# Mutating an antibody Fv against a phosphate-binding protein

The target is the phosphate ABC transporter substrate-binding protein from Pseudomonadota.

Target, its residues written without a prefix: MPVRRLLLLCLISWLLVQPAAEVRAELVVVVNARCGVAAMTRNEVVNLFFGRTRQFFNGVEAQPVDMLDSHPDRARFYNALLGKDLSEINAYWSRQVFSGRMQPPTKLGSPEEVLKWVVSHPGGIGFVELSKADARVRVVYELAP

Starting Fv, with heavy (H:) and light (L:) chains each numbered sequentially: VH: QVQLVQSGAEVKKPGSSVKVSCKASGGTLSKLRISWVRQAPGQGLEWMGWIKVISGSTNYAQKFQGRVIITADESSNTAYMELNSLKSEDTAVYYCAKIHIYLGDDPDDPLFPYLDIWGQGTMVTVSS VL: DIVLTQTPLSLPVSLGDQASISCRSSQSLLDSGGGNVLHWYLQKPGQSPKLLIYKISNRASGVPDRFSGSGSGTDFTLKISRVEAEDLGVYFCSQTDDDDITTFGAGTKLELK

In silico complex, binder last:
């Protein structure tokens, strides 16, 4: 086989073996793997993150965590969850704080901090990109990409 | 307040496609979730699908899966619904509508979605 | 999948009559996680639908108090205490679920006798 034809066949094989584009799930809601919750609805997720309920459906006390405003996952999460921007989210919390009703969740700076927090708290719940979730947490809600 | 303005009426032949536009005015499309609903003459309302504009994520009713494509163009502030392989049964007025998710401050208020703002509708007639 | 069954499909009235429209859900809306509640839309002749009643009994902005909604579980009712000419059109019950999937009843045409 001439070297030119062999090189052409190698190039064709390379073009035909394209890696499939990785499907990226945008964000997922994760809980402590031991909390006994396998899945959540959008409304259950919203109610916990907005302090409207304090417990998972199974009665375990929930301990939600948020992201810093500077981390792009925060804006993506609330837009994907509710179609709301951060100014609307921050206004909601300002009204809750002003009325003395409740305080917003603790904000963390990275997905690694969120995962550590969720793992260390029995009712821990946070959000990370699907690619960063591992066996220490359980995915209970997927936000579409 | 956002308004949704749709493209004009269209007449199509069976087997062709139609692409209806839905332009947001008085607000930014990129924050919106847009639902598409149709109404055959003298009949009720039928949900076709939705798009979350910021991500391009879609969900289609089973009846339209494989024939409908819902898209958005943030630069033109416009959402689109394309329906392929048209049949005479597809003759209808096609509406876009904004999905609003009500979240009240009172924890005792339920959290719920509904269609709060509707476009004016686009008549699509499919005839040989 | 939730099915909404409206009755009647046509409701002829005289102006000033009381009107009543029923909507029945194939599943309880009280038990669907708080997000599946019933709404009513009015479509006047030649117009797009507009929200009339949200969350069973709450009137949308600008809706007169002659409109009232009630019900729970699977059975819901829209009442008009005194029908006016501007109330004529097609009334749809509807719900949108946690996945933003929207279901409509078949509609009730309120029309003059």
């Amino acid at each position: 086989m001439p070297v030119r034809r062999l090189l052409l066949l190698c190039l064709i094989s390379w073009l035909l073996v394209q890696p499939a584009a990785e499907v990226r799930a945008e964000l997922v809601v994760v809980v402590n793997a031991r909390c006994g919750v396998a899945a959540m609805t959008r409304n259950e997720v919203v109610n916990l993150f907005f302090g409207r309920t304090r417990q998972f459906f199974n009665g375990v006390e929930a301990q939600p965590v948020d992201m810093l405003d500077s981390h792009p996952d925060r804006a993506r999460f609330y837009n994907a969850l509710l179609g709301k921007d951060l100014s609307e989210i921050n206004a909601y919390w300002s009204r809750q704080v002003f009325s003395g009703r409740m305080q917003p969740p603790t904000k963390l700076g990275s997905p690694e901090e969120v995962l550590k927090w969720v793992v260390s708290h029995p009712g821990g719940i946070g959000f990370v990109e699907l690619s960063k979730a591992d066996a220490r947490v359980r995915v209970v809600y997927e936000l579409a990409p | 307040q956002v308004q949704l303005v749709q493209s004009g009426a269209e007449v199509k032949k069976p087997g062709s496609s139609v692409k209806v536009s839905c332009k947001a005015s008085g607000g930014t499309l990129s924050k919106l979730r847009i639902s598409w609903v149709r109404q055959a003459p003298g009949q009720g309302l039928e949900w076709m699908g939705w798009i979350k504009v910021i991500s391009g994520s879609t969900n289609y009713a089973q009846k339209f899966q494989g024939r409908v494509i819902i898209t958005a163009d943030e630069s033109s502030n416009t959402a689109y619904m394309e329906l392929n392989s048209l049949k005479s049964e597809d003759t209808a007025v096609y509406y876009c509508a904004k999905i609003h998710i009500y979240l009240g401050d009172d924890p005792d208020d339920p959290l719920f979605p509904y269609l709060d703002i509707w476009g004016q509708g686009t008549m699509v007639t499919v005839s040989s | 999948d939730i099915v909404l069954t409206q009755t009647p499909l046509s409701l002829p009235v005289s102006l000033g009559d009381q009107a009543s429209i029923s909507c029945r859900s194939s599943q309880s809306l009280l038990d669907s996680g708080g997000g599946n509640v019933l709404h009513w839309y009015l479509q006047k002749p030649g117009q797009s639908p507009k929200l009339l009643i949200y969350k069973i009994s709450n009137r949308a902005s600008g809706v007169p108090d002659r409109f009232s909604g009630s019900g729970s579980g699977t059975d819901f009712t829209l009442k008009i205490s005194r029908v006016e000419a501007e109330d004529l059109g097609v009334y749809f019950c509807s719900q949108t679920d946690d996945d933003d999937i929207t279901t409509f009843g078949a509609g009730t045409k309120l029309e003059l006798k």

All structures and binding effects here are computed, not measured.

## 1. L:G34W/L:D98S

Is this variant a gain or a loss for binding?

Result: A predicted loss. In CDR-L3, serine keeps the backbone hydrogen bond to R42 but gives up aspartate's hydrogen bond and packing with N43, perhaps because it is too short. The CDR-L1 tryptophan finds no lasting contact. Either mutation could be responsible.

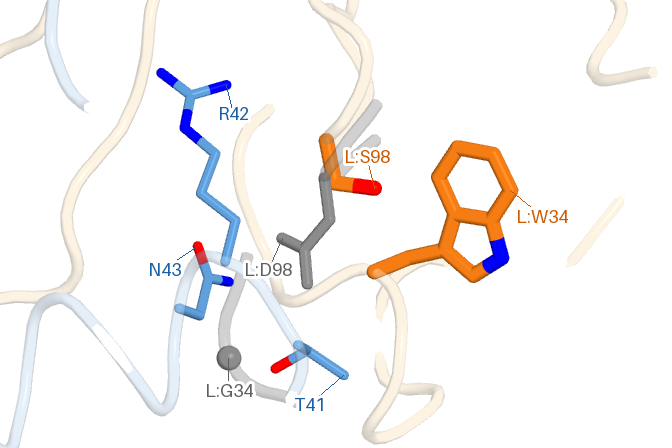
L:D98S and L:G34W near T41, R42 and N43, with old side chains gray, new ones orange and target residues blue. Throughout, dashed lines are the polar contacts of just the one model drawn; the description keeps to bonds found in a majority of the models.

## 2. H:L29I/H:S55L

Imagine the baseline with only these changes. How would its affinity compare?

Result: Higher predicted affinity, making this the baseline. In CDR-H2, H:L55 trades serine's hydrogen bond to the P145 backbone for packing against A80, L143 and A144, a nonpolar patch that plausibly suits leucine. H:29 makes no stable target contact with either residue, though its contribution is not isolated.

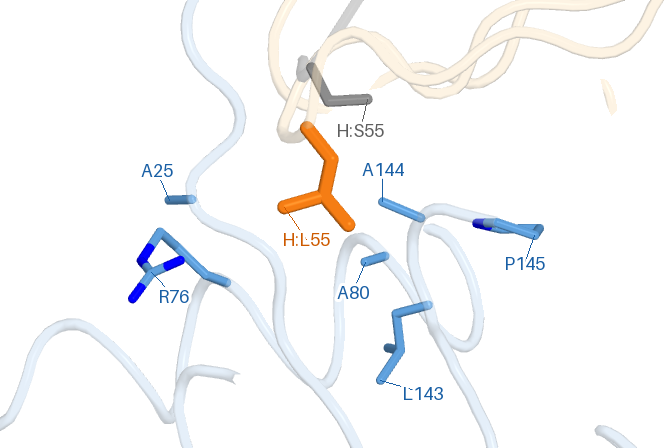
H:S55L beside R76, A80, L143, A144 and P145.

## 3. H:R33H

What impact does this CDR-H1 mutation have on binding strength?

Result: Predicted binding strength increases, and the mutation is kept. Arginine hydrogen-bonds to the A80 and L81 backbones but places a positive charge near R42. Histidine bonds to the N79 backbone and packs against A80 and G83. A compact, mostly neutral ring probably fits better and eases repulsion, although H:K52 now lies near R42.

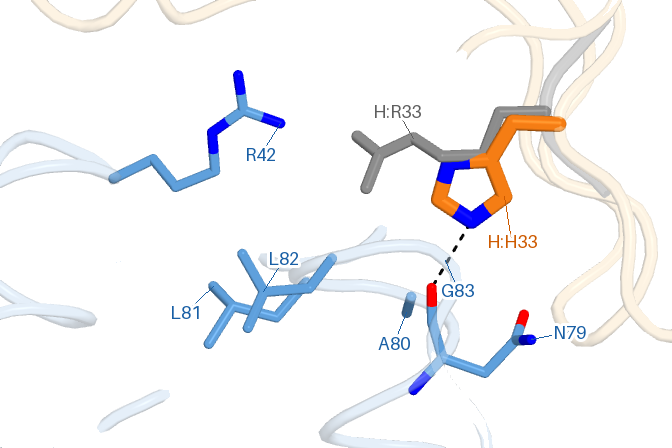
H:R33H with R42, N79, A80, L81 and G83.

## 4. L:G33R

Would swapping the baseline for this variant improve binding?

Result: No, it is predicted to be a lateral change, so the baseline stays. The CDR-L1 glycine only grazes N43, whereas arginine forms a salt bridge with E44. Meanwhile H:L55 loses its packing on R76. An added charge pair need not bring a net benefit.

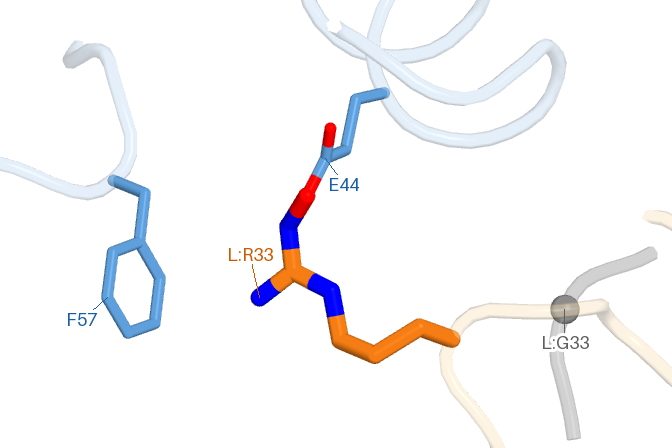
L:G33R near E44 and F57.

## 5. H:I54V/H:H100Y

Would you call this variant a gain or a loss?

Result: A predicted gain, and both mutations carry forward. Valine in CDR-H2 packs against R76, N79 and A80 just as isoleucine does. In CDR-H3, tyrosine only brushes K84, like histidine. L:D98 gains packing on N43, but the mutated residues' own contacts do not explain the outcome.

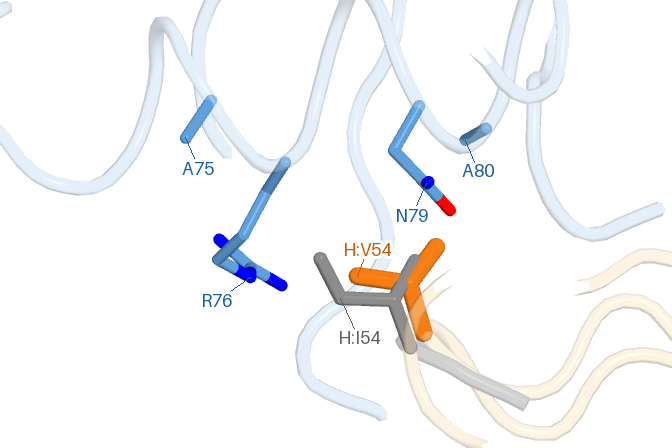
H:I54V against A75, R76, N79 and A80.

## 6. H:I101Y/L:D98S

Suppose only these two residues change. How would affinity compare?

Result: Lower predicted affinity. In CDR-H3, tyrosine keeps isoleucine's packing on L82 and backbone bond to K84, and also reaches R42 and G83. However, L:S98 forfeits aspartate's salt bridge to R42 and its hydrogen bonds and packing with R42 and N43. Both variants containing L:D98S fare worse, which casts suspicion on serine without isolating it.

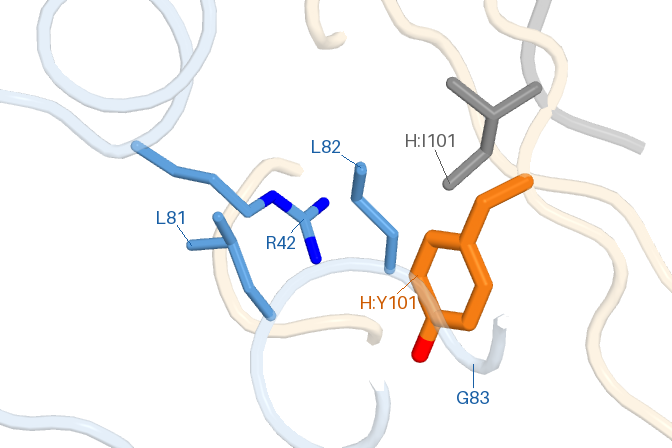
H:I101Y with R42, L81, L82 and G83.

## 7. H:P113S

How does this CDR-H3 mutation affect binding strength?

Result: Predicted binding strength increases, giving a new baseline. Proline scarcely meets R42, and serine has no steady target contact. Elsewhere, H:P107 gains a backbone hydrogen bond to R52, while two contacts with N43 disappear. Removing proline's constraint may let the loop settle differently, but the contacts offer no clear explanation.

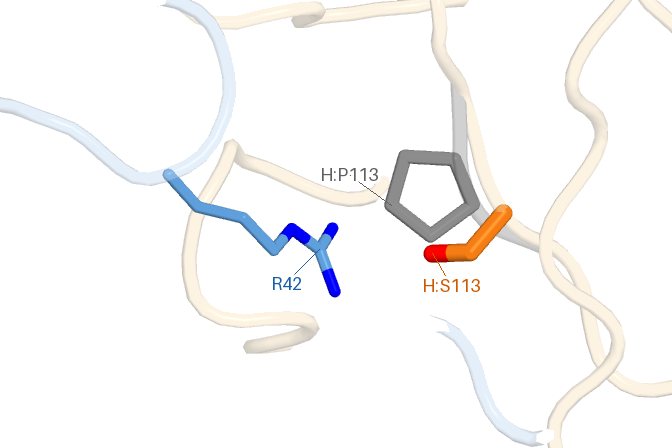
H:P113S near R42.

## 8. H:I101P/H:P107R

Would adopting this variant improve on the baseline?

Result: No, it is a large predicted setback. H:P101 loses the packing on L82 and the backbone bond to K84. H:R107 loses proline's packing and backbone bond with R52. Proline cannot donate a backbone hydrogen bond, and arginine may be repelled by R52, so either could disrupt CDR-H3.

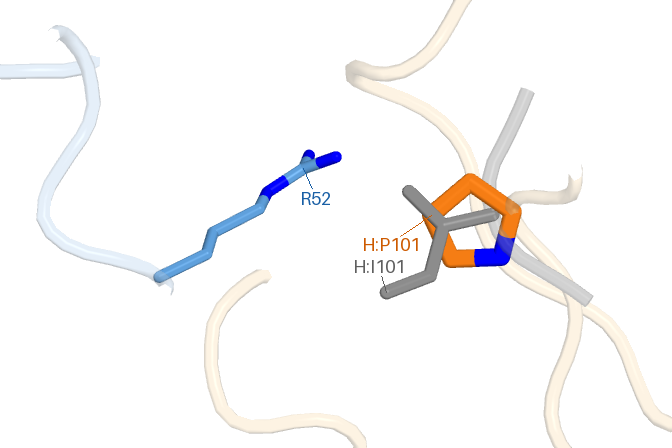
H:I101P near R52, with the old binder laid onto the new pose.

## 9. H:L55Q

In your view, is this variant a gain or a loss?

Result: A predicted loss. Baseline leucine packs against L27, R76, A80, L143 and A144. Glutamine hydrogen-bonds to R76 but packs only against the two alanines. Together with the earlier serine, this suggests that the patch rewards hydrophobic coverage more than a hydrogen bond.

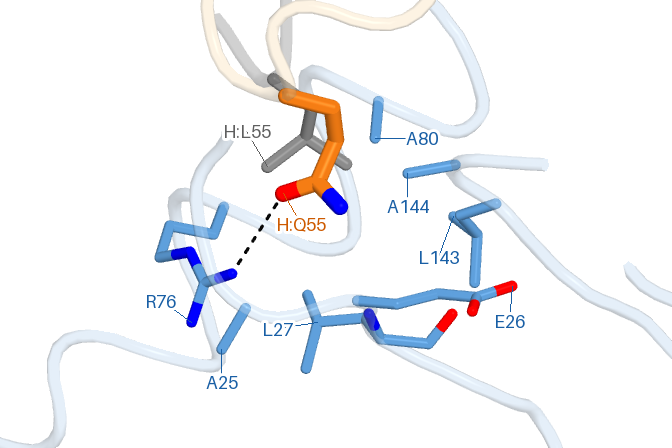
H:L55Q among L27, R76, A80, L143 and A144.

## 10. L:G33T/L:D98Q

Picture a binder differing only by these mutations. Where would its affinity stand?

Result: Comparable predicted affinity, so the baseline stays. L:T33 loses glycine's backbone bond to N43. L:Q98 gives up the R42 salt bridge but keeps a backbone bond there, and it hydrogen-bonds and packs with T41 and N43. A polar side chain with enough reach may matter more here than charge.

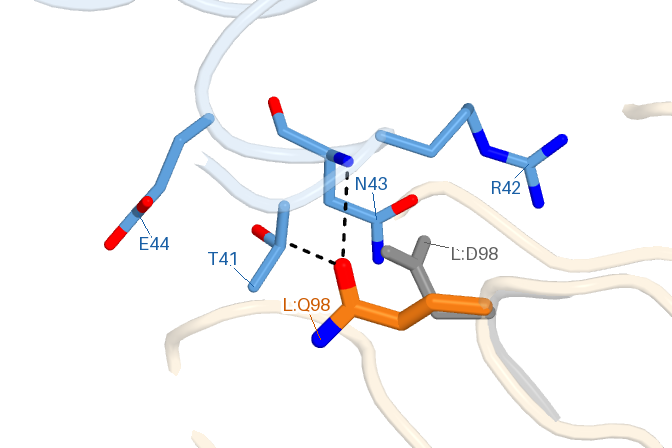
L:D98Q beside T41, R42, N43 and E44.

## 11. H:Y100D/H:D105S

What do these CDR-H3 mutations do to binding strength?

Result: Predicted binding strength decreases. H:D105 packs and forms a salt bridge with R95, and hydrogen-bonds to Q96 and R101. Serine retains only a bond to R101, suggesting that this basic patch prefers an acid. H:D100 loses tyrosine's faint contact with K84 and may share the blame.

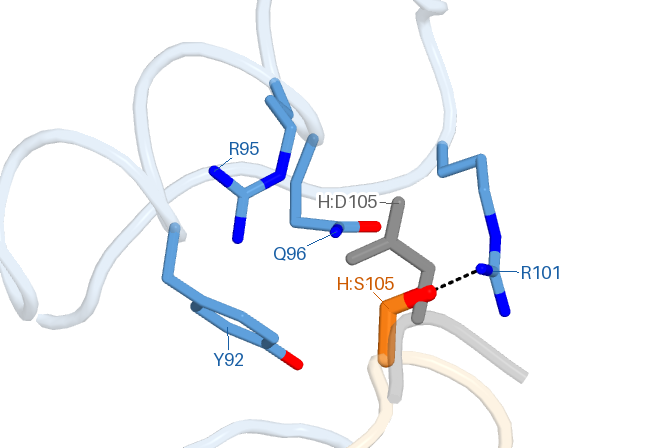
H:D105S with Y92, R95, Q96 and R101.

## 12. H:V54I

Would replacing the baseline with this variant be an improvement?

Result: No, the prediction is a lateral change, and valine stays. Both branched side chains pack against R76, N79 and A80. Since this reversal makes little difference, H:H100Y probably supplies the gain in variant 5.

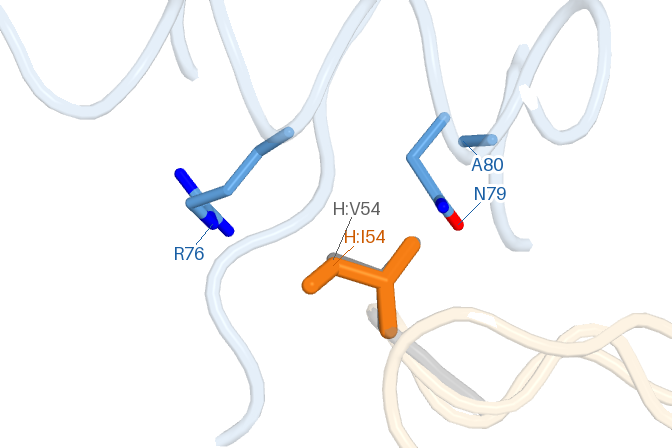
H:V54I against R76, N79 and A80.

## 13. H:S57N/H:L111Y

Do you expect a gain or a loss from this variant?

Result: Neither; it is a predicted wash and is not adopted. In CDR-H2, asparagine keeps the packing on A144 and adds a bond to the L143 backbone. In CDR-H3, tyrosine extends leucine's V46 contact to N43 and L82. Losses elsewhere may offset these additions: H:L55 leaves L27, H:L103 leaves V46, and H:P107 loses its bond to R52.

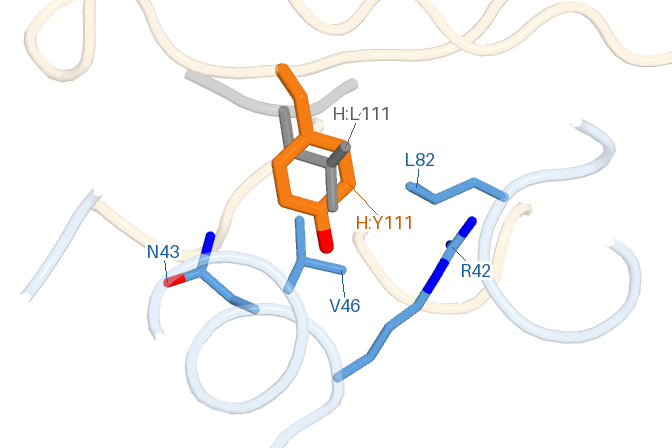
H:L111Y with R42, N43, V46 and L82.

## 14. H:L103W/H:L111W

Imagine both CDR-H3 leucines as tryptophans. How would affinity compare?

Result: Lower predicted affinity. H:W103 keeps the packing on V46, F50 and R52 and adds L82. H:W111 leaves V46 to pack against R42 and hydrogen-bond to N43. The L:D98 salt bridge and the H:P107 bond to R52 disappear. Two large rings together may crowd neighboring interactions.

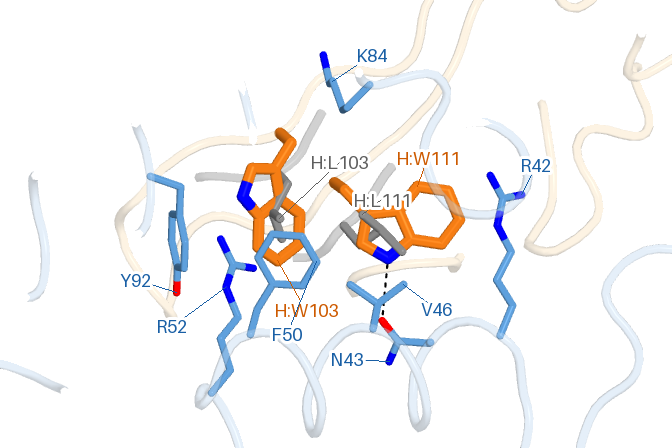
H:L103W and H:L111W among R42, N43, V46, F50, R52, K84 and Y92.

## The resulting design

Variant 7 is the best overall. It carries H:L29I/H:R33H/H:I54V/H:S55L/H:H100Y/H:P113S and is predicted to bind far better than the start, with a confidently modelled interface.

Final sequence: VH: QVQLVQSGAEVKKPGSSVKVSCKASGGTISKLHISWVRQAPGQGLEWMGWIKVVLGSTNYAQKFQGRVIITADESSNTAYMELNSLKSEDTAVYYCAKIYIYLGDDPDDPLFSYLDIWGQGTMVTVSS VL: DIVLTQTPLSLPVSLGDQASISCRSSQSLLDSGGGNVLHWYLQKPGQSPKLLIYKISNRASGVPDRFSGSGSGTDFTLKISRVEAEDLGVYFCSQTDDDDITTFGAGTKLELK

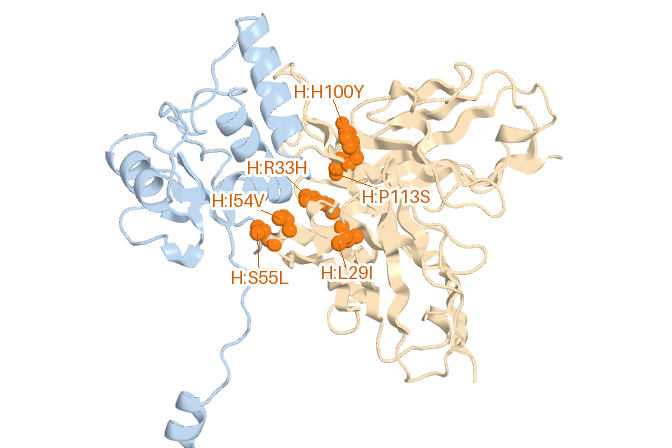
The final complex, with the target pale blue, the binder pale orange and side chains that differ from the start as orange spheres.

## What this target wants

The predictions favor hydrophobic packing from CDR-H2: leucine at H:55 across L27, A80, L143 and A144, with valine or isoleucine at H:54. Near N79 and A80, they prefer histidine to arginine at H:33.

In CDR-H3, they favor retaining H:I101 on L82, H:L103 on V46 and F50, and H:L111 on V46, along with H:D105 facing R95. The backbones of H:G104, H:D106, H:P107 and H:D109 hold R52. H:Y100 and H:S113 appear helpful despite little direct contact.

In CDR-L3, L:D98 and L:D100 pair with R42, and L:D98 also engages N43. Glutamine appears tolerable at L:98.

The predictions argue against polar residues at H:55. Less certainly, because these mutations come in pairs, they disfavor serine at L:98 or H:105, proline at H:101 with arginine at H:107, and tryptophans at both H:103 and H:111.